# Mutating a minibinder against a fungal methyltransferase-domain protein

The target is a methyltransferase small domain-containing protein from Fungi incertae sedis: MIPTPDLSHLTSEDYEKVYEPAEDTFLLLDALEQDQQQLQSLQPSICLEIGSGSGCVTTFLAKVLHQPALCLTTDLNHHACQITKRTGMQNGVAIDTVRTNLVDAIMPRLKQKIDVLCFNPPYVVTPTEEVGSVGIEASWAGGVDGREVIDQLLPLISDLLSPKGIFYLLLIHENRPLEVMKMLKEQQGLSSHIALERRAGRERQYIVKIYR

The starting design is a helical minibinder of 73 residues: MTREEELEARFEELVRLARFFARVDQGKLRLVRQLLAALASGEAEYFRQPPHALQRRLDWLKQSPSYRKAAAQ

Here is the predicted structure of the unmutated complex.
Amino acid sequence: MIPTPDLSHLTSEDYEKVYEPAEDTFLLLDALEQDQQQLQSLQPSICLEIGSGSGCVTTFLAKVLHQPALCLTTDLNHHACQITKRTGMQNGVAIDTVRTNLVDAIMPRLKQKIDVLCFNPPYVVTPTEEVGSVGIEASWAGGVDGREVIDQLLPLISDLLSPKGIFYLLLIHENRPLEVMKMLKEQQGLSSHIALERRAGRERQYIVKIYR
Amino acid sequence: MTREEELEARFEELVRLARFFARVDQGKLRLVRQLLAALASGEAEYFRQPPHALQRRLDWLKQSPSYRKAAAQ
């Protein structure tokens, strides 16, 4: 078993500013560990997590790879960027963070260069006006069908992924995962399957694995 | 140890964690309640795919500074 990242440096005050790891986080870790041999054989050069929050997922991915790679993250929340760097330091993992919306600041330079992409999106069904805030609310506020942020990213996936790239996306039932998978195939020629499915209280959570 | 004995031990462990976090951390209590519900419903098999999925969640809960301090006493 690959150890869960050490987040004991984070306080309750930190968790007022960033999303605390929860079942959706752990499901994403489970999917990454399940694929350890595939991911190591991939020999990724550049890994990206969109919305790194506490830095838990990126740190774990680095442990799964157990080999040099550029571990890059983006987050709209500047506290998340600072906390992600602290989590990397706590675990001996170098993480480069960029404060930006989704991939706006990195897209031109990293076009088709991302070998492993991870996104645990704000997937909660909310009013549209809650989407895109700079506070902790941005961690969950997904607007109509929980899809507004997810749908901003979907058109860009083929342009982000390298020829060997793999994307791990967390969705819930309300987001209509099969519809997302169909859109990726029809609009961008990307294959996908559901790697893991779990109930977490009233939520039905899915890890969708996307690849060329 | 039999499968029934393993499940019973995991259930007892989760109950102890629930009692502890009920006093100090409502976020972690929520996770413990979710794990208890999954175990009680027979969904424990999902936590074994990949192997150690349940243990990963238990390890996360037990790394809490308040829990580690209490356990050391």

The site spans the target's N-terminal loop, a helix where F26 sits among the acidic E23, D30 and E33, and a strand carrying R198 and R199. The binder's fourth helix presents R56 and R57 to those acids and lays W60 against target E20, P21 and F26, while its second and third helices reach the strand.

All structures and outcomes here are computed predictions, and no binding has been measured. Each mutant is built on the best design so far, called the baseline, and compared with it.

## L31F and E43D

With L31F and E43D, predicted affinity increases. In binder helix 2, L31 touches only target F26, whereas the larger phenylalanine also covers A22 and E23. In helix 3, shortening E43 to aspartate gives up a salt bridge with target R199. The ring's broader packing may outweigh that loss, though neither mutation is tested alone. Both enter the baseline.

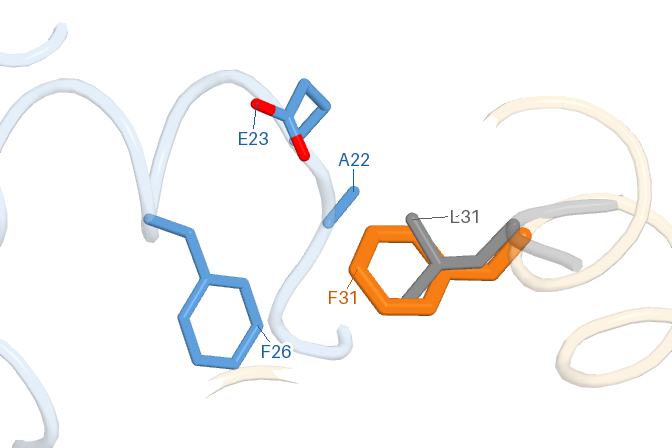
L31F beside target A22, E23 and F26, with the old side chain in gray, the new one in orange and target residues in blue. Only one of the repeated predictions is pictured each time, with dashes for its possible hydrogen bonds; the text counts only contacts that most of the models share.

## Q26G, Q34L and S41G

The Q26G, Q34L and S41G mutant scores far below the baseline. Binder Q34, in helix 2, only grazes target E23, A200 and G201, and loop residues Q26 and S41 make no lasting contact, yet the mutant cannot be placed reliably on the target. So little contact hardly explains the result, although two new glycines could loosen the loops that position the helices.

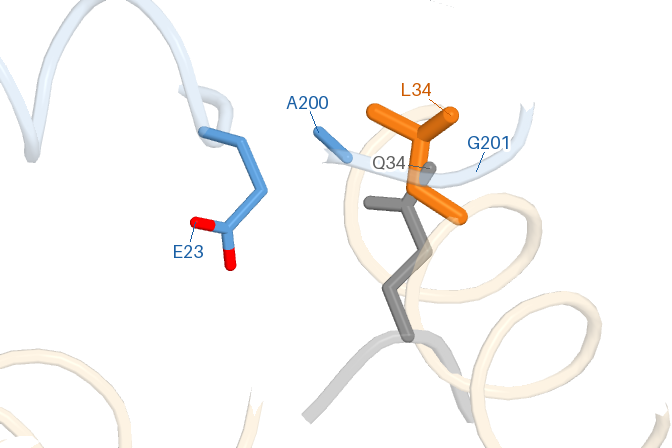
Binder Q34L with target E23, A200 and G201.

## Y46R and Q63S

Combining Y46R with Q63S gives a much poorer predicted binder, with no dependable binding position. In the baseline, Y46 in helix 3 rests on target R198, and Q63 in helix 4 hydrogen-bonds to the backbone of target P5, L7 and S8. Arginine would bring a positive charge toward R198, and serine may be too short to reach that backbone. Either could contribute.

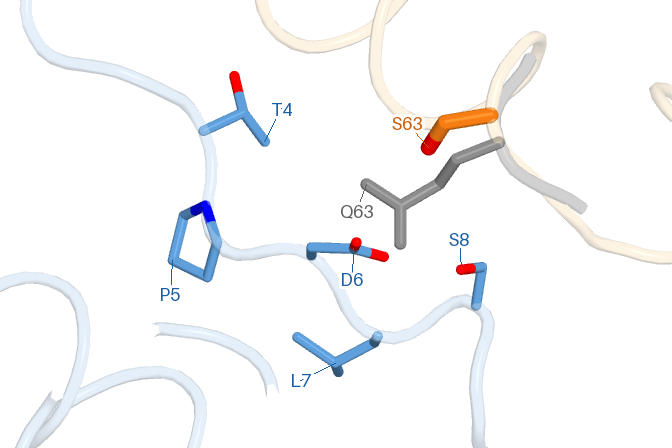
Q63S laid onto the earlier design's pose, with target T4, P5, D6, L7 and S8.

## A53G and R57V

Predicted affinity decreases sharply with A53G and R57V, both in helix 4, and the docking becomes uncertain. Binder A53 merely brushes target D30, but R57 forms salt bridges with target E23 and D30 and lies against F26. Valine has neither the charge nor the reach for that role, and glycine may also weaken the helix.

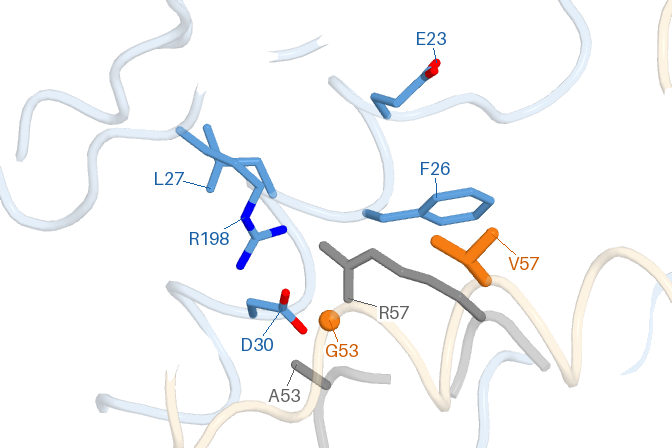
R57V and A53G with target E23, F26, L27, D30 and R198.

## R57M

R57M alone is predicted to bind far worse, again without a well-defined complex. Methionine is long and comfortable in a helix, but cannot pair with target E23 and D30. This suggests that the position needs arginine's charged tip, even with the like-charged target R198 nearby.

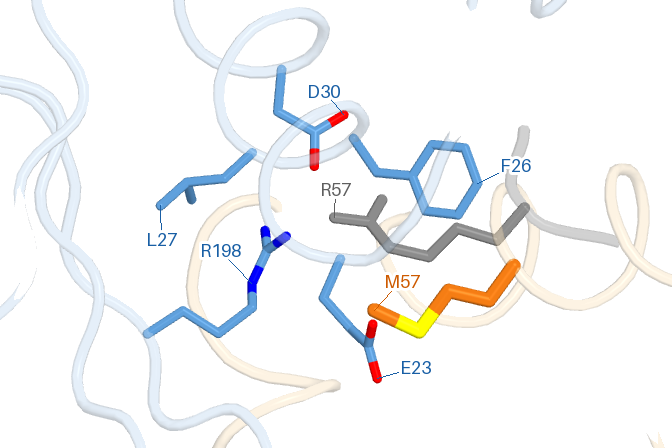
R57M with target E23, F26, L27, D30 and R198.

## P50R

P50R scores far above the baseline and is carried forward. The proline, in the loop before helix 4, sits against target D30 and E33, while the arginine only skims target Q34. Elsewhere, the binder's own Q34 gains packing on target E23 and A200 and a hydrogen bond to the E23 backbone, and binder R56 loses contacts with target M1, T4 and F26.

The local contacts do not explain so large a gain. A positive charge may suit this acidic neighborhood, or removing proline may let the helices settle differently.

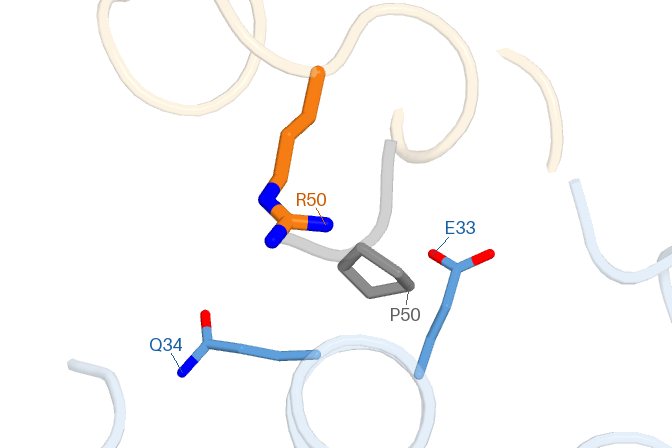
P50R with target E33 and Q34, the old binder laid onto the new pose.

## K28I, F31L and Q63H

Together, K28I, F31L and Q63H are predicted to destabilize the complex severely, leaving no trustworthy arrangement. All three alter contacting residues: loop residue K28 pairs with target E20, F31 covers target A22, E23 and F26, and Q63 bonds to the backbone of the target's N-terminal loop. The effects of losing a charge, a ring and an amide cannot be separated here.

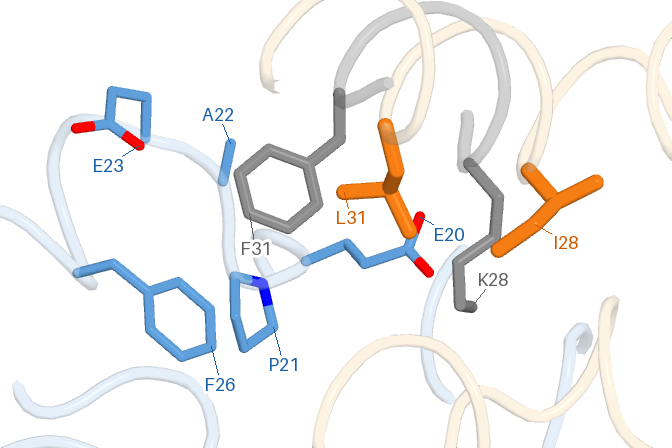
F31L and K28I laid onto the earlier design's pose, with target E20, P21, A22, E23 and F26.

## F31V, L35K and Y46I

The mutant carrying F31V, L35K and Y46I is a far poorer predicted binder and finds no clear place on the target. It removes both the F31 ring and the Y46 ring, which now lies against target D30, L196 and R198. Smaller, branched side chains probably cover these surfaces less well and are less suited to helices. L35, in helix 2, has only a glancing contact with target E23, and the lysine's share in the result is unknown.

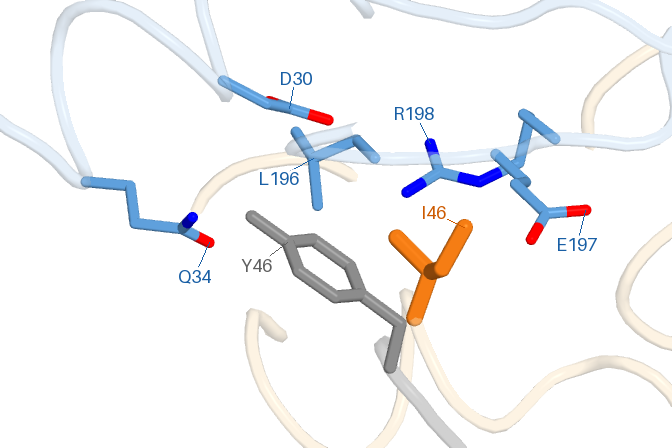
Y46I laid onto the earlier design's pose, with target D30, Q34, L196, E197 and R198.

## F20R and R68K

F20R and R68K leave predicted affinity essentially unchanged. Position 20, in binder helix 1, has no stable target contact with either side chain. In helix 5, lysine gives up the faint contact of R68 with target S8, and elsewhere binder A37 stops packing against target R199. Both mutated positions seem peripheral, and the baseline stays as it is.

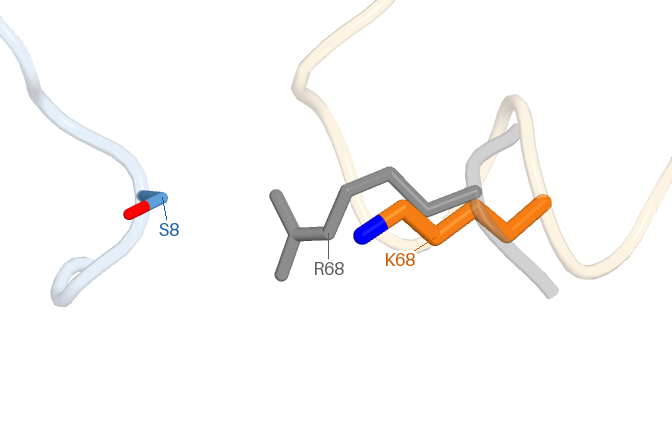
R68K with target S8.

## L14A, L29S and K69R

The combination of L14A, L29S and K69R is predicted to bind better, and becomes the baseline. These positions lie in helix 1, the following loop and helix 5, and none holds a contact with the target before or after.

The changes appear elsewhere. Binder R30 gains a salt bridge with target E203, W60 a hydrogen bond to the backbone of target P21, and S64 one to target E20. That glutamate loses its salt bridge with binder K28 but also escapes the like charge of binder D25, while binder Q34 loses its bond to the target E23 backbone. The benefit is probably an indirect shift in fit, with no single mutation identifiable as the cause.

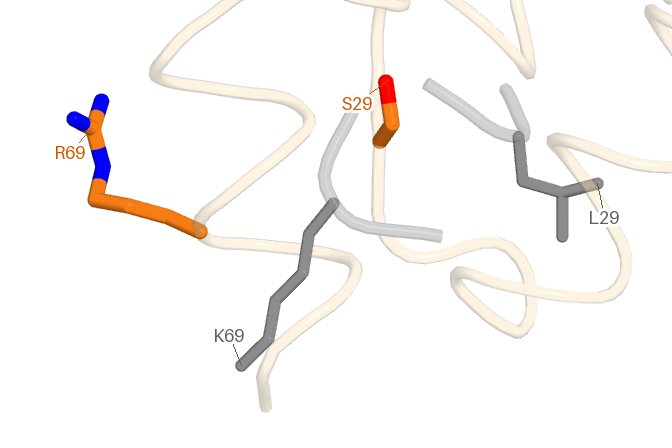
K69R and L29S, the old binder laid onto the new pose, with no target residue close enough to draw.

## P65F

Predicted affinity decreases greatly with P65F. At the start of helix 5, proline nestles against target Y15, while phenylalanine finds no steady partner. Farther away, binder D43 loses contacts with target R198 and R204, and Y46 leaves target L196, although binder R30 picks up target Y19 and D24. Proline's compact ring and constrained backbone may help seat the whole binder.

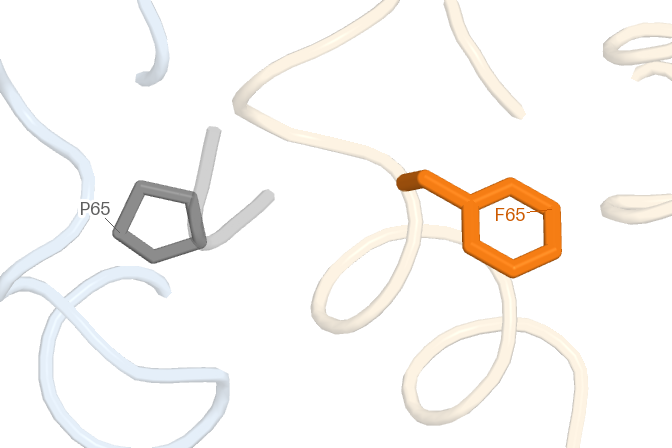
P65F, the old binder laid onto the new pose, with no target residue near enough to show.

## R50H and R56K

R50H with R56K scores far below the baseline. Histidine drops the light contact of R50 with target Q34. Lysine at binder position 56 keeps the salt bridges with target D30 and E33 and the packing on F26 and F60, but loses arginine's hydrogen bond to the target I2 backbone and its contact with P3. Binder residues 64 to 66 also lose contacts with target Y15 and E20, while Q63 regains bonds to the target's N-terminal loop. Charge alone may be insufficient at position 56, but R50H could equally be responsible.

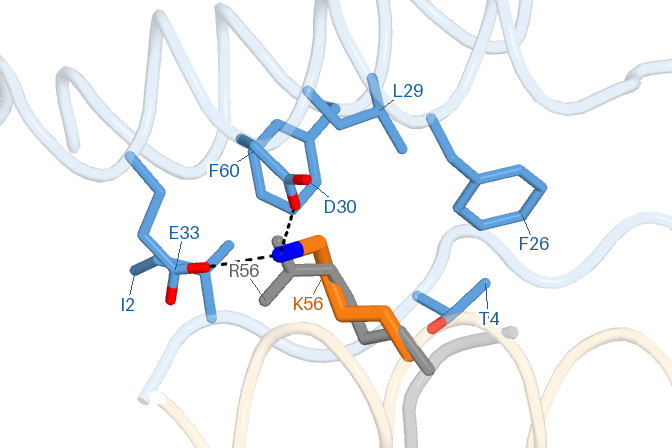
R56K with target I2, T4, F26, L29, D30, E33 and F60.

## Y46R, S64N and P65N

Y46R, S64N and P65N yield a design predicted to bind much worse, with its placement unresolved. In the baseline, Y46 leans on target D30 and L196, S64 hydrogen-bonds to target E20, and P65 meets target Y15. Two asparagines may reshape the turn into helix 5, while arginine removes an aromatic surface from helix 3.

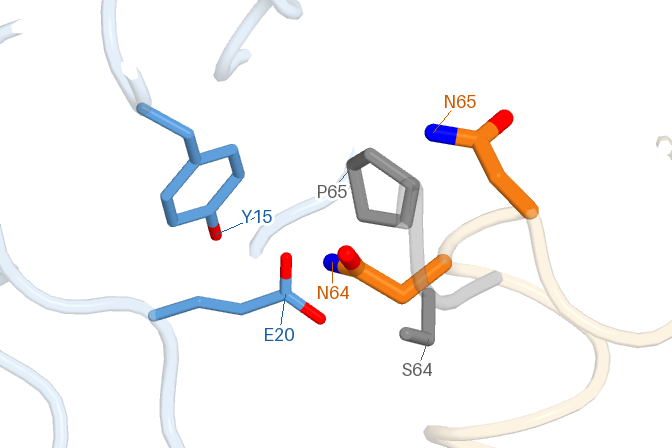
S64N and P65N laid onto the earlier design's pose, with target Y15 and E20.

## R57E and S66R

The pair R57E and S66R is predicted to destabilize the complex greatly, and no reliable binding mode emerges. Glutamate would put a negative charge between target E23 and D30, likely turning attraction into repulsion. Binder S66, in helix 5, bonds to target E20 through both backbone and side chain, a close fit that arginine may disrupt. Given the R57M result, losing R57 could be enough by itself.

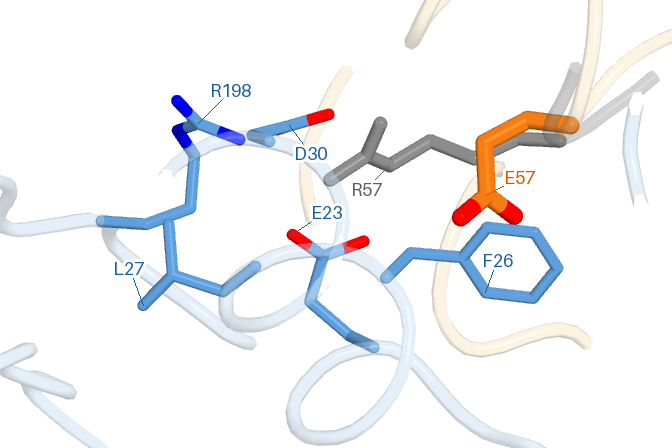
R57E laid onto the earlier design's pose, with target E23, F26, L27, D30 and R198.

## F31L and R56P

With F31L and R56P, the design scores far below the baseline and cannot be docked with confidence. Proline removes the side chain that links target D30 and E33 to the target's N-terminal loop, and probably distorts helix 4 as well. Leucine at binder position 31 restores the residue that covered less of the target in the starting design.

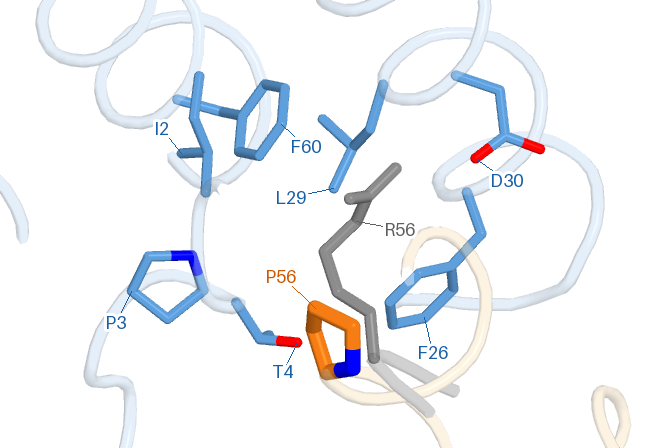
R56P laid onto the earlier design's pose, with target I2, P3, T4, F26, L29, D30 and F60.

## P65I

P65I is a poorer predicted binder than the baseline, though the drop is smaller than with P65F. Isoleucine also fails to keep the contact with target Y15. Binder R30, H52 and S64 lose their polar links to target E203, E33 and E20, respectively, while R56 and Q63 gain contacts with target T4 and L7. Hydrophobicity seems to be no substitute for proline's shape.

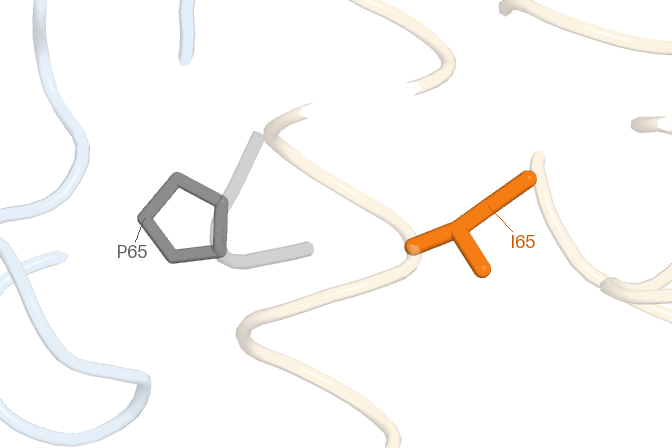
P65I, the old binder laid onto the new pose, with no target residue within drawing range.

## E13A, Q34N and A37E

E13A, Q34N and A37E together decrease predicted affinity steeply and leave the binder's position in doubt. E13, in helix 1, has no regular target contact. In helix 2, binder Q34 rests on target A200, and A37 lightly touches target R199 and G201. Asparagine may fall short of A200, and glutamate may crowd the strand despite the positive R199, but these modest contacts do not settle the cause.

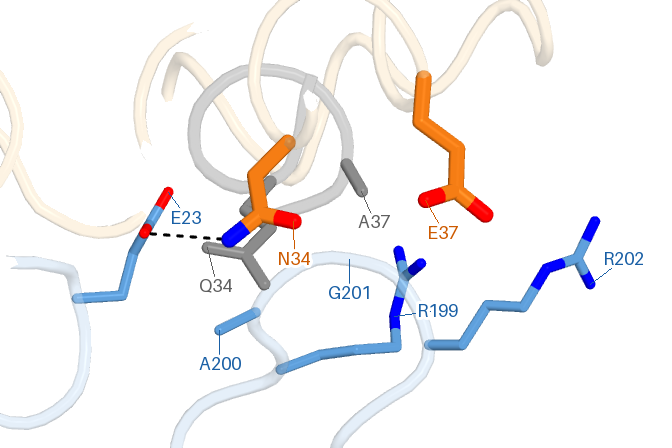
Binder Q34N and A37E with target E23, R199, A200, G201 and R202.

## The resulting design

The best design overall carries L14A, L29S, L31F, E43D, P50R and K69R. It is predicted to bind far better than the start, with a confidently modelled interface.

Its sequence is: MTREEELEARFEEAVRLARFFARVDQGKSRFVRQLLAALASGDAEYFRQRPHALQRRLDWLKQSPSYRRAAAQ

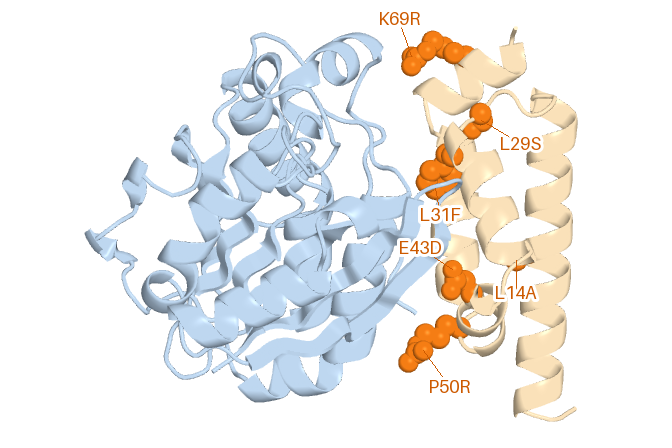
The whole final complex, with the target in pale blue, the binder in pale orange and side chains that differ from the start as orange spheres.

## What this target wants from a binder

The predictions favor long, positive side chains facing the target's acidic helix. Binder R57 pairs with target E23 and D30, binder R56 pairs with D30 and E33, and both lie against target F26. The case for arginine is clearest at position 57, where a lone change to methionine is very costly.

Around this center, the favored design uses aromatic rings: F31 on target A22, E23 and F26, Y46 on target D30 and L196, and W60 between F26 and the target's N-terminal loop. The evidence is less direct here, since positions 31 and 46 change only alongside others and W60 is never mutated.

At the edges, the predictions favor arginine over proline at binder position 50, and proline at 65 against target Y15, flanked by small serines that bond to target E20. Binder R30 and D43 add complementary charges for target E203 and R204. The changes to avoid are a neutral or acidic residue at binder position 57, a bulky hydrophobic one at 65 and, more tentatively, replacing R56 or removing the rings at 31 and 46.